Engineer: This site on a Streptomyces anti-sigma factor antagonist mixes leucines and other greasy side chains with polar and charged ones. How does a minibinder cover the first kind while satisfying the second?

The target is: MVKTRAGHALVAVFHGEMDYLTGPMFRTEFLSLLDSGDRFVVLDVAGVPFCDSAGLNALLAAHRHAKEIGAELVLAALPEQLRQLLRITGVDEIIDIYDSAQEAAAAADG

The starting binder, 63 residues long, is: SNEEAKEIYKKIAELNSDFFEKVAEIIAEAKENGEDDDELYDKIEEAEDYSEEQVNKLLALLQ

The two are predicted to dock like this:
């Protein structure tokens, strides 16, 4: 992952499929971002074209952790498969989603 | 064999679909009943544990 700070947001850019092979790695990286002390974390997933149940588990576990520590975890730049998955499960009602990391970072300031 | 592996991957895909449907049911029910976040996530984690257990059993057959 590549990390950049934008105002009050920590933006992390991810690449690759989130599946049963990679899910544990993604989960570890998400938790590491949250434990860095940043209050508003943006996961830029433009490079994540596919997510299975293991990938969804990693996102939900990270989001629960964010709530436990009082941080915000949001998603940005969802590719179509991931957007459809979050919509049909209703997870898009739990995790805030932005069209771009820039828009998400702006929300952190407002 | 290749055909055995294809059947195992098909079963894993079915388990993924079942999990997605279960999550959708859990979230919809939580919204309807006004459940708090802990209750919602506890149910999701139970579904995750079951799904992961079943997927791992199938993955073990690919060795």
């Amino acid at each position: 992952m590549v990390k950049t700070r934008a105002g009050h947001a920590l933006v992390a850019v991810f690449h690759g499929e989130m599946d049963y092979l990679t899910g544990p790695m993604f989960r570890t990286e998400f938790l590491s971002l949250l434990d860095s002390g940043d209050r508003f974390v943006v996961l830029d997933v433009a490079g994540v074209p596919f997510c299975d149940s293991a990938g969804l588990n990693a996102l939900l576990a990270a989001h629960r952790h964010a709530k436990e520590i009082g941080a915000e975890l949001v998603l940005a730049a969802l590719p179509e498969q991931l957007r459809q998955l979050l919509r049909i499960t209703g997870v898009d009602e739990i995790i805030d989603i932005y069209d771009s990391a820039q828009e998400a970072a702006a929300a952190a300031d407002g | 064999s290749n055909e055995e592996a294809k059947e195992i991957y098909k079963k894993i895909a079915e388990l993924n679909s079942d999990f997605f449907e279960k999550v959708a049911e859990i979230i919809a029910e939580a919204k309807e009943n006004g459940e708090d976040d802990d209750e919602l996530y506890d149910k999701i984690e139970e579904a995750e544990d079951y799904s992961e257990e079943q997927v791992n059993k199938l993955l073990a057959l690919l060795q």

Analyst: All structures and outcomes here are computed predictions, untested by experiment. The binder's first helix lies across target S53, L85 and T89, while its second runs past target K67, R64, N57 and Y20. Each variant is compared with the parent sequence, the best design so far.

Engineer: Would the F20E+D42P variant bind less well than the starting design?

Analyst: Yes, far less well, by prediction. Binder F20, in the first helix, nestles against target D52, S53, L56, L85 and T89; glutamate keeps only the last two. Binder D42 and D38 both lose salt bridges to target R64. Charge in a greasy patch and proline in a helix could each be costly.

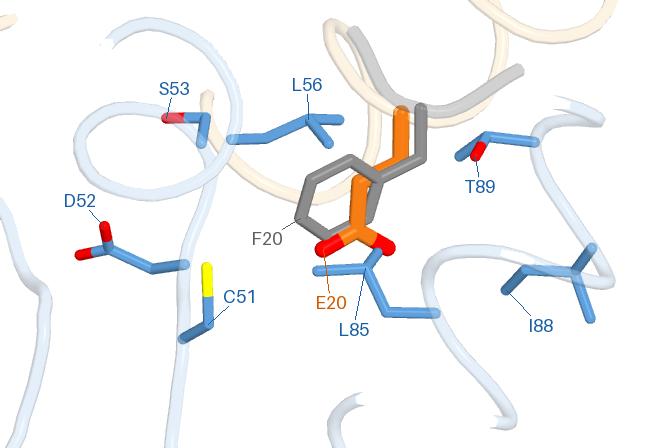
F20E is shown near target S53, L56, L85 and T89, with the old side chain gray, the new one orange and target residues blue. Only one of the repeated predictions is pictured each time, with dashes for its possible hydrogen bonds; the text counts only contacts that most of the models share.

Engineer: Does A13G+N16H hurt binding?

Analyst: Yes, it is predicted to hurt badly. Binder N16 makes hydrogen bonds to target S53, including its backbone, and histidine loses the backbone bond. Binder position 13 has no stable contact either way, though glycine may loosen the first helix.

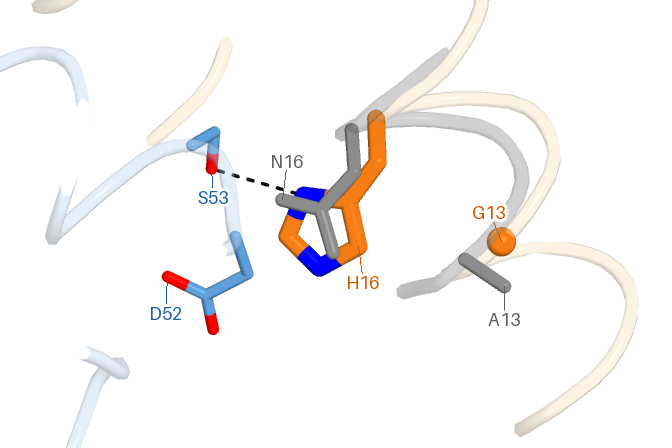
N16H and A13G appear with target D52 and S53.

Engineer: Suppose V23R+Y41R is introduced. What happens?

Analyst: Binding is expected to weaken greatly. Binder V23 grazes target T89 and V91, while binder Y41 rests on target L60 and R64 and hydrogen-bonds to H63. The variant cannot be placed reliably, so its contacts are unknown. Arginine may crowd the nonpolar patch or repel the target's positive residues.

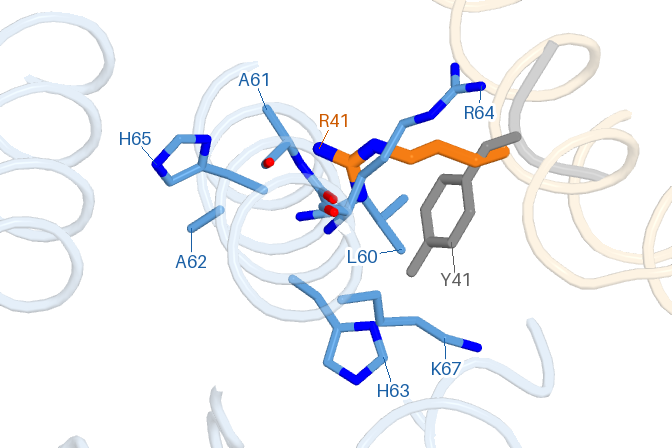
Y41R is overlaid on the earlier design's pose, beside target L60, H63, R64 and K67.

Engineer: Would L59M bind less well than the parent sequence?

Analyst: No, about as well in the prediction, and leucine stays. Both side chains meet target Y20 from the end of the second helix, suggesting that either nonpolar shape serves.

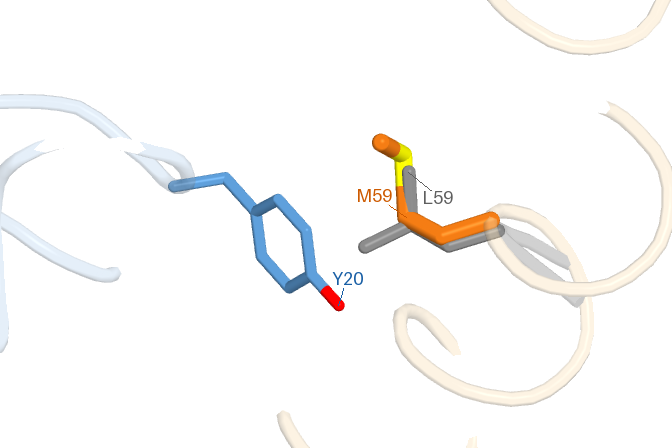
L59M is shown beside target Y20.

Engineer: Does F20I+I44L hurt binding?

Analyst: Yes, computed binding weakens. Binder I20 keeps only target L85, probably because it lacks the ring's reach. Binder position 44 brushes target L60 before, and both L60 and I94 after. Contacts elsewhere shift, with binder V23 reaching target L60 as binder Y41 leaves it. Either change may contribute.

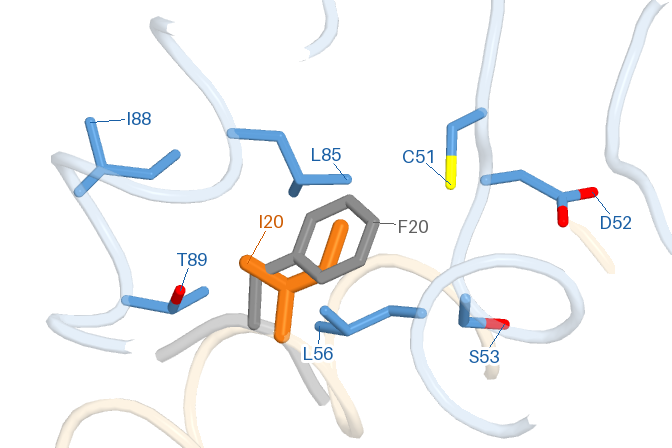
F20I appears among target D52, S53, L56, L85 and T89.

Engineer: Suppose the binder takes A24T. What follows?

Analyst: Predicted binding weakens. Both residues touch target T89 from the first helix, but with threonine present, binder F20 loses its own contact there. The larger, branched side chain may disturb a close fit.

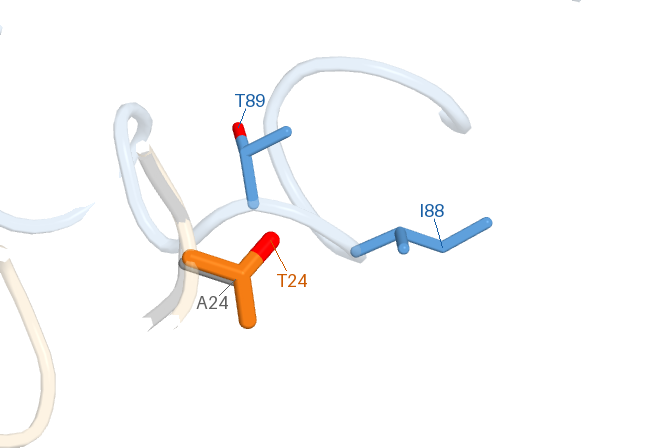
A24T is shown with target I88 and T89.

Engineer: Would N16T+D37T bind less well?

Analyst: Yes, that is the prediction. Binder T16 only skims target S53, without asparagine's hydrogen bonds. In the second helix, T37 gives up aspartate's salt bridge to target K67. Either polar loss could be responsible.

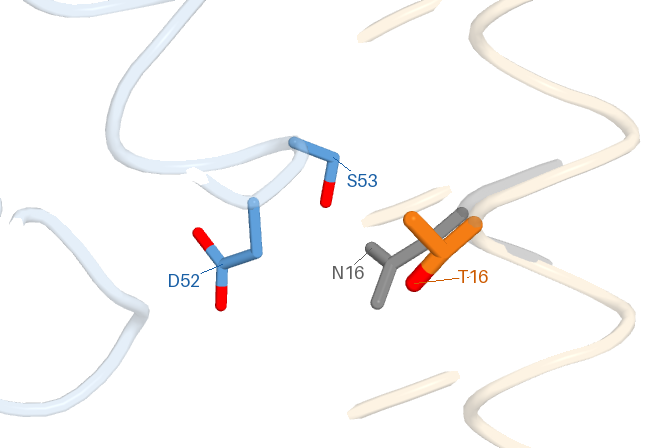
N16T appears beside target D52 and S53.

Engineer: Does F20I+D38M hurt?

Analyst: Yes, modelled binding falls sharply. Binder I20 retains target S53 and L85 but loses D52, L56 and T89. Uncharged binder M38 merely grazes target R64, where aspartate forms a salt bridge. Lost packing and lost charge pairing may both contribute.

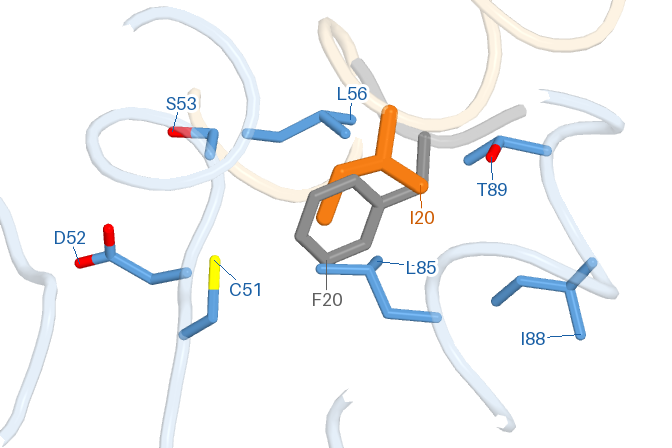
F20I is shown with target S53, L56, L85 and T89.

Engineer: Suppose Y41D is introduced. What happens to binding?

Analyst: It is predicted to improve, and this becomes the parent sequence. Binder position 41, in the second helix, gives up target L60 and H63, stays against R64 and gains a salt bridge to K67. Target R64 now pairs with binder E48 instead of D38 and D42. A small acid seems to suit this positive patch better than a ring.

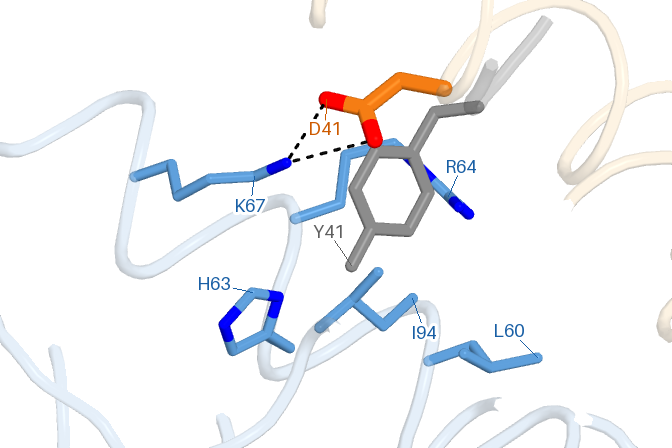
Y41D appears with target L60, H63, R64 and K67.

Engineer: Would N16H alone bind less well than that new parent sequence?

Analyst: Yes, it is predicted to bind far less well. Histidine adds contacts with target Y20 and D52 and still hydrogen-bonds to S53, but again loses asparagine's bond to the S53 backbone. With the change isolated, precise hydrogen bonding appears to matter more here than covering extra surface.

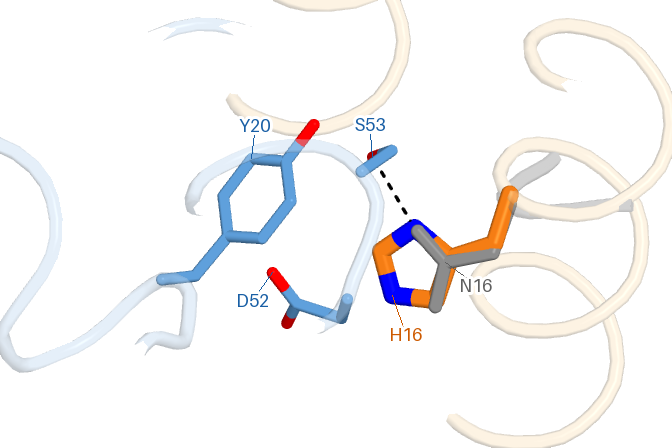
N16H is shown beside target Y20, D52 and S53.

Engineer: Does E48G+V55L hurt binding?

Analyst: No, it is expected to help, and both changes, in the second helix, are carried forward. Binder E48 lies against target N57 and pairs with target R64; glycine instead makes a backbone hydrogen bond with N57. Binder V55 hardly reaches target S53, whereas leucine settles against target Y20. Binder F19 and V23 also gain contacts with target N57 and L60, respectively. Closer seating and a longer nonpolar side chain may both help, but neither change is isolated.

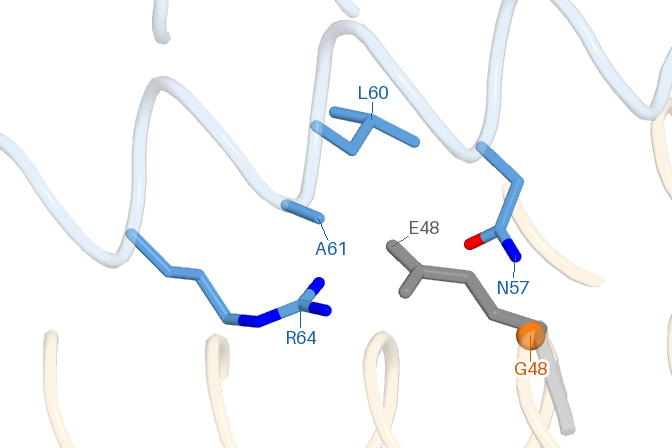
E48G is shown near target N57, L60, A61 and R64.

Engineer: Suppose N56D is added. What happens to binding?

Analyst: The prediction shows little change, so the parent sequence stays. Binder position 56, in the second helix, makes no lasting contact with the target as either an amide or an acid, which probably explains the tolerance.

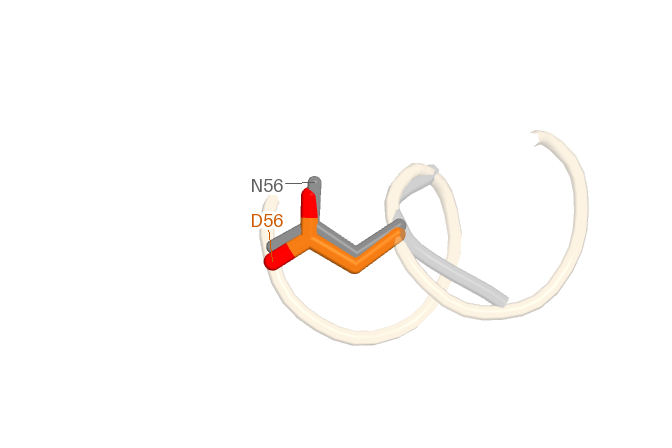
N56D is shown with no target residue near enough to draw.

Engineer: Would E52Y+L55A bind less well than the parent sequence?

Analyst: Yes, computed binding is weaker. Binder E52 skims target R27 and N57, and tyrosine only brushes target P24. Binder A55 still meets target Y20, though with less surface to offer than leucine. Binder I12 and N16 also reach Y20, but binder G48 loses its bond to target N57, and binder V23 and E45 lose their packing against target L60 and R64, respectively. Either change may be shifting how the helices sit.

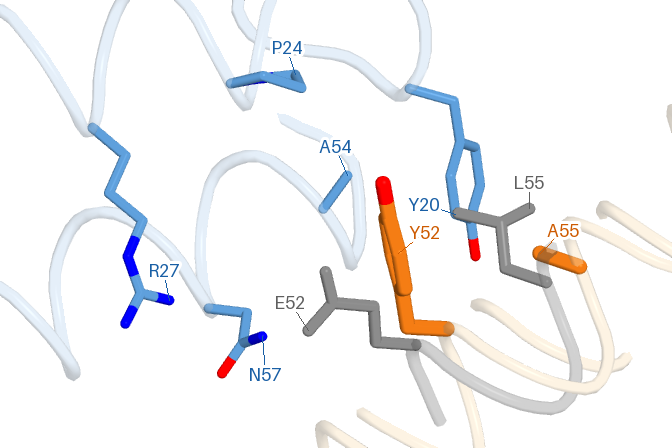
E52Y and L55A appear with target Y20, P24, R27 and N57.

Engineer: Does N16H+D41F hurt binding?

Analyst: Yes, it hurts in the prediction. Binder H16 touches target D52 but lacks the bond to the S53 backbone. Binder F41 lies against target H63 and R64, with a backbone hydrogen bond to R64, and forfeits the salt bridge to K67. Binder D38 and D42 pair with target R64 again, while binder G48 loses its bond to target N57. The losses at both changed positions could matter.

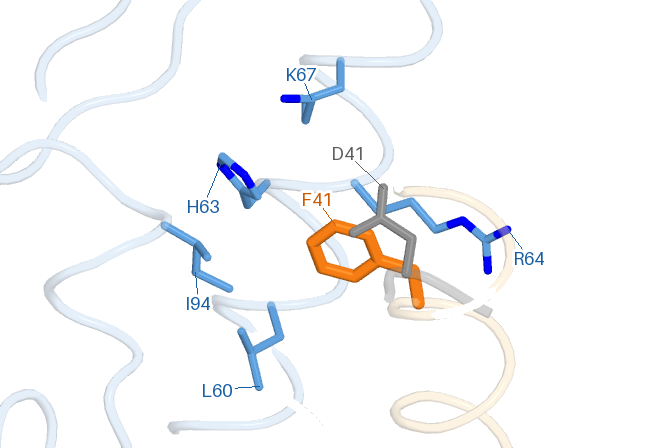
D41F is shown among target L60, H63, R64 and K67.

Engineer: Suppose the binder takes N16H+E45D. What follows?

Analyst: Binding is expected to weaken. Binder position 45, in the second helix, stays against target R64 and gains a salt bridge to it, and binder D41 and D42 also add polar links to that arginine. Histidine once more lacks the bond to the target's S53 backbone. Its earlier result makes N16H the likelier cause, while the effect of E45D alone remains unknown.

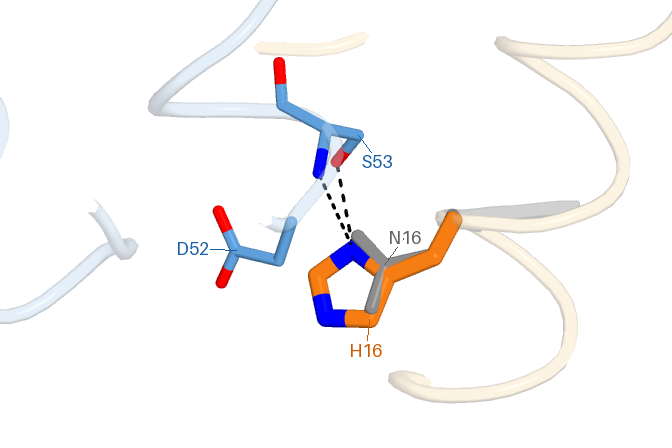
N16H appears next to target D52 and S53.

Engineer: Would F20L+E45W bind less well?

Analyst: Yes, much less well, as modelled. Binder L20 keeps target S53, L85 and T89 but loses D52 and L56, and binder F19 loses L56 too. Binder W45 rests on target R64 as glutamate does, but offers no opposite charge. Binder D41 trades its packing against R64 for a backbone hydrogen bond, and binder I27 and L40 reach target I94. Those gains apparently cannot offset a missing ring at 20 together with neutral bulk at 45.

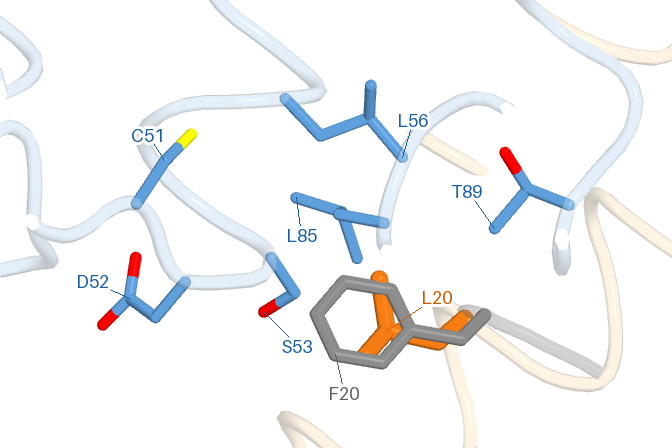
F20L is shown with target D52, S53, L56, L85 and T89.

Engineer: Does L15V hurt binding?

Analyst: No, predicted binding is essentially unchanged, and leucine is kept. Neither side chain holds a contact with the target from this spot in the first helix. Binder L55 slips off target Y20, and the contacts do not explain why that costs so little.

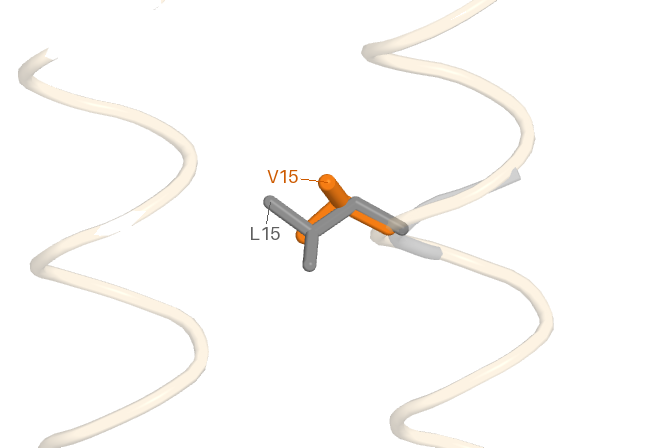
L15V appears with no target residue close enough to include.

Engineer: Which design comes out best overall?

Analyst: The one carrying Y41D+E48G+V55L. It is predicted to bind far better than the starting design, and its interface is modelled with confidence.

Its sequence is: SNEEAKEIYKKIAELNSDFFEKVAEIIAEAKENGEDDDELDDKIEEAGDYSEEQLNKLLALLQ

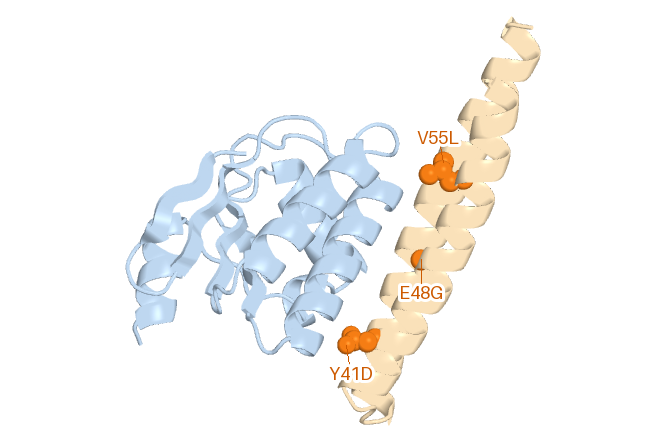
The whole final complex is shown with the target pale blue, the binder pale orange and the side chains that differ from the start as orange spheres.

Engineer: So what does this target want from a binder?

Analyst: In the binder's first helix, the predictions favor asparagine at 16, bonding to target S53 and its backbone, and phenylalanine at 20, spanning target L56, L85 and T89. Every variant replacing F20 fares worse, though each carries a second change. Small A24 fits against target T89, nonpolar F19, V23 and I27 cover target L56, L60 and V91, and binder K31 pairs with target E93.

In the second helix, they favor aspartate at 41, facing target R64 and K67. Glycine at 48 near target N57 and leucine at 55 against target Y20 are favored as a pair. Binder I44 and E45 rest on target L60 and R64, and either leucine or methionine serves at 59. Binder positions 15 and 56, off the interface, tolerate the conservative changes tried.

The predictions argue most directly against histidine at 16 and threonine at 24. Paired changes also caution against acidic or aliphatic replacements for F20, arginine at 23 and 41, and proline within the second helix.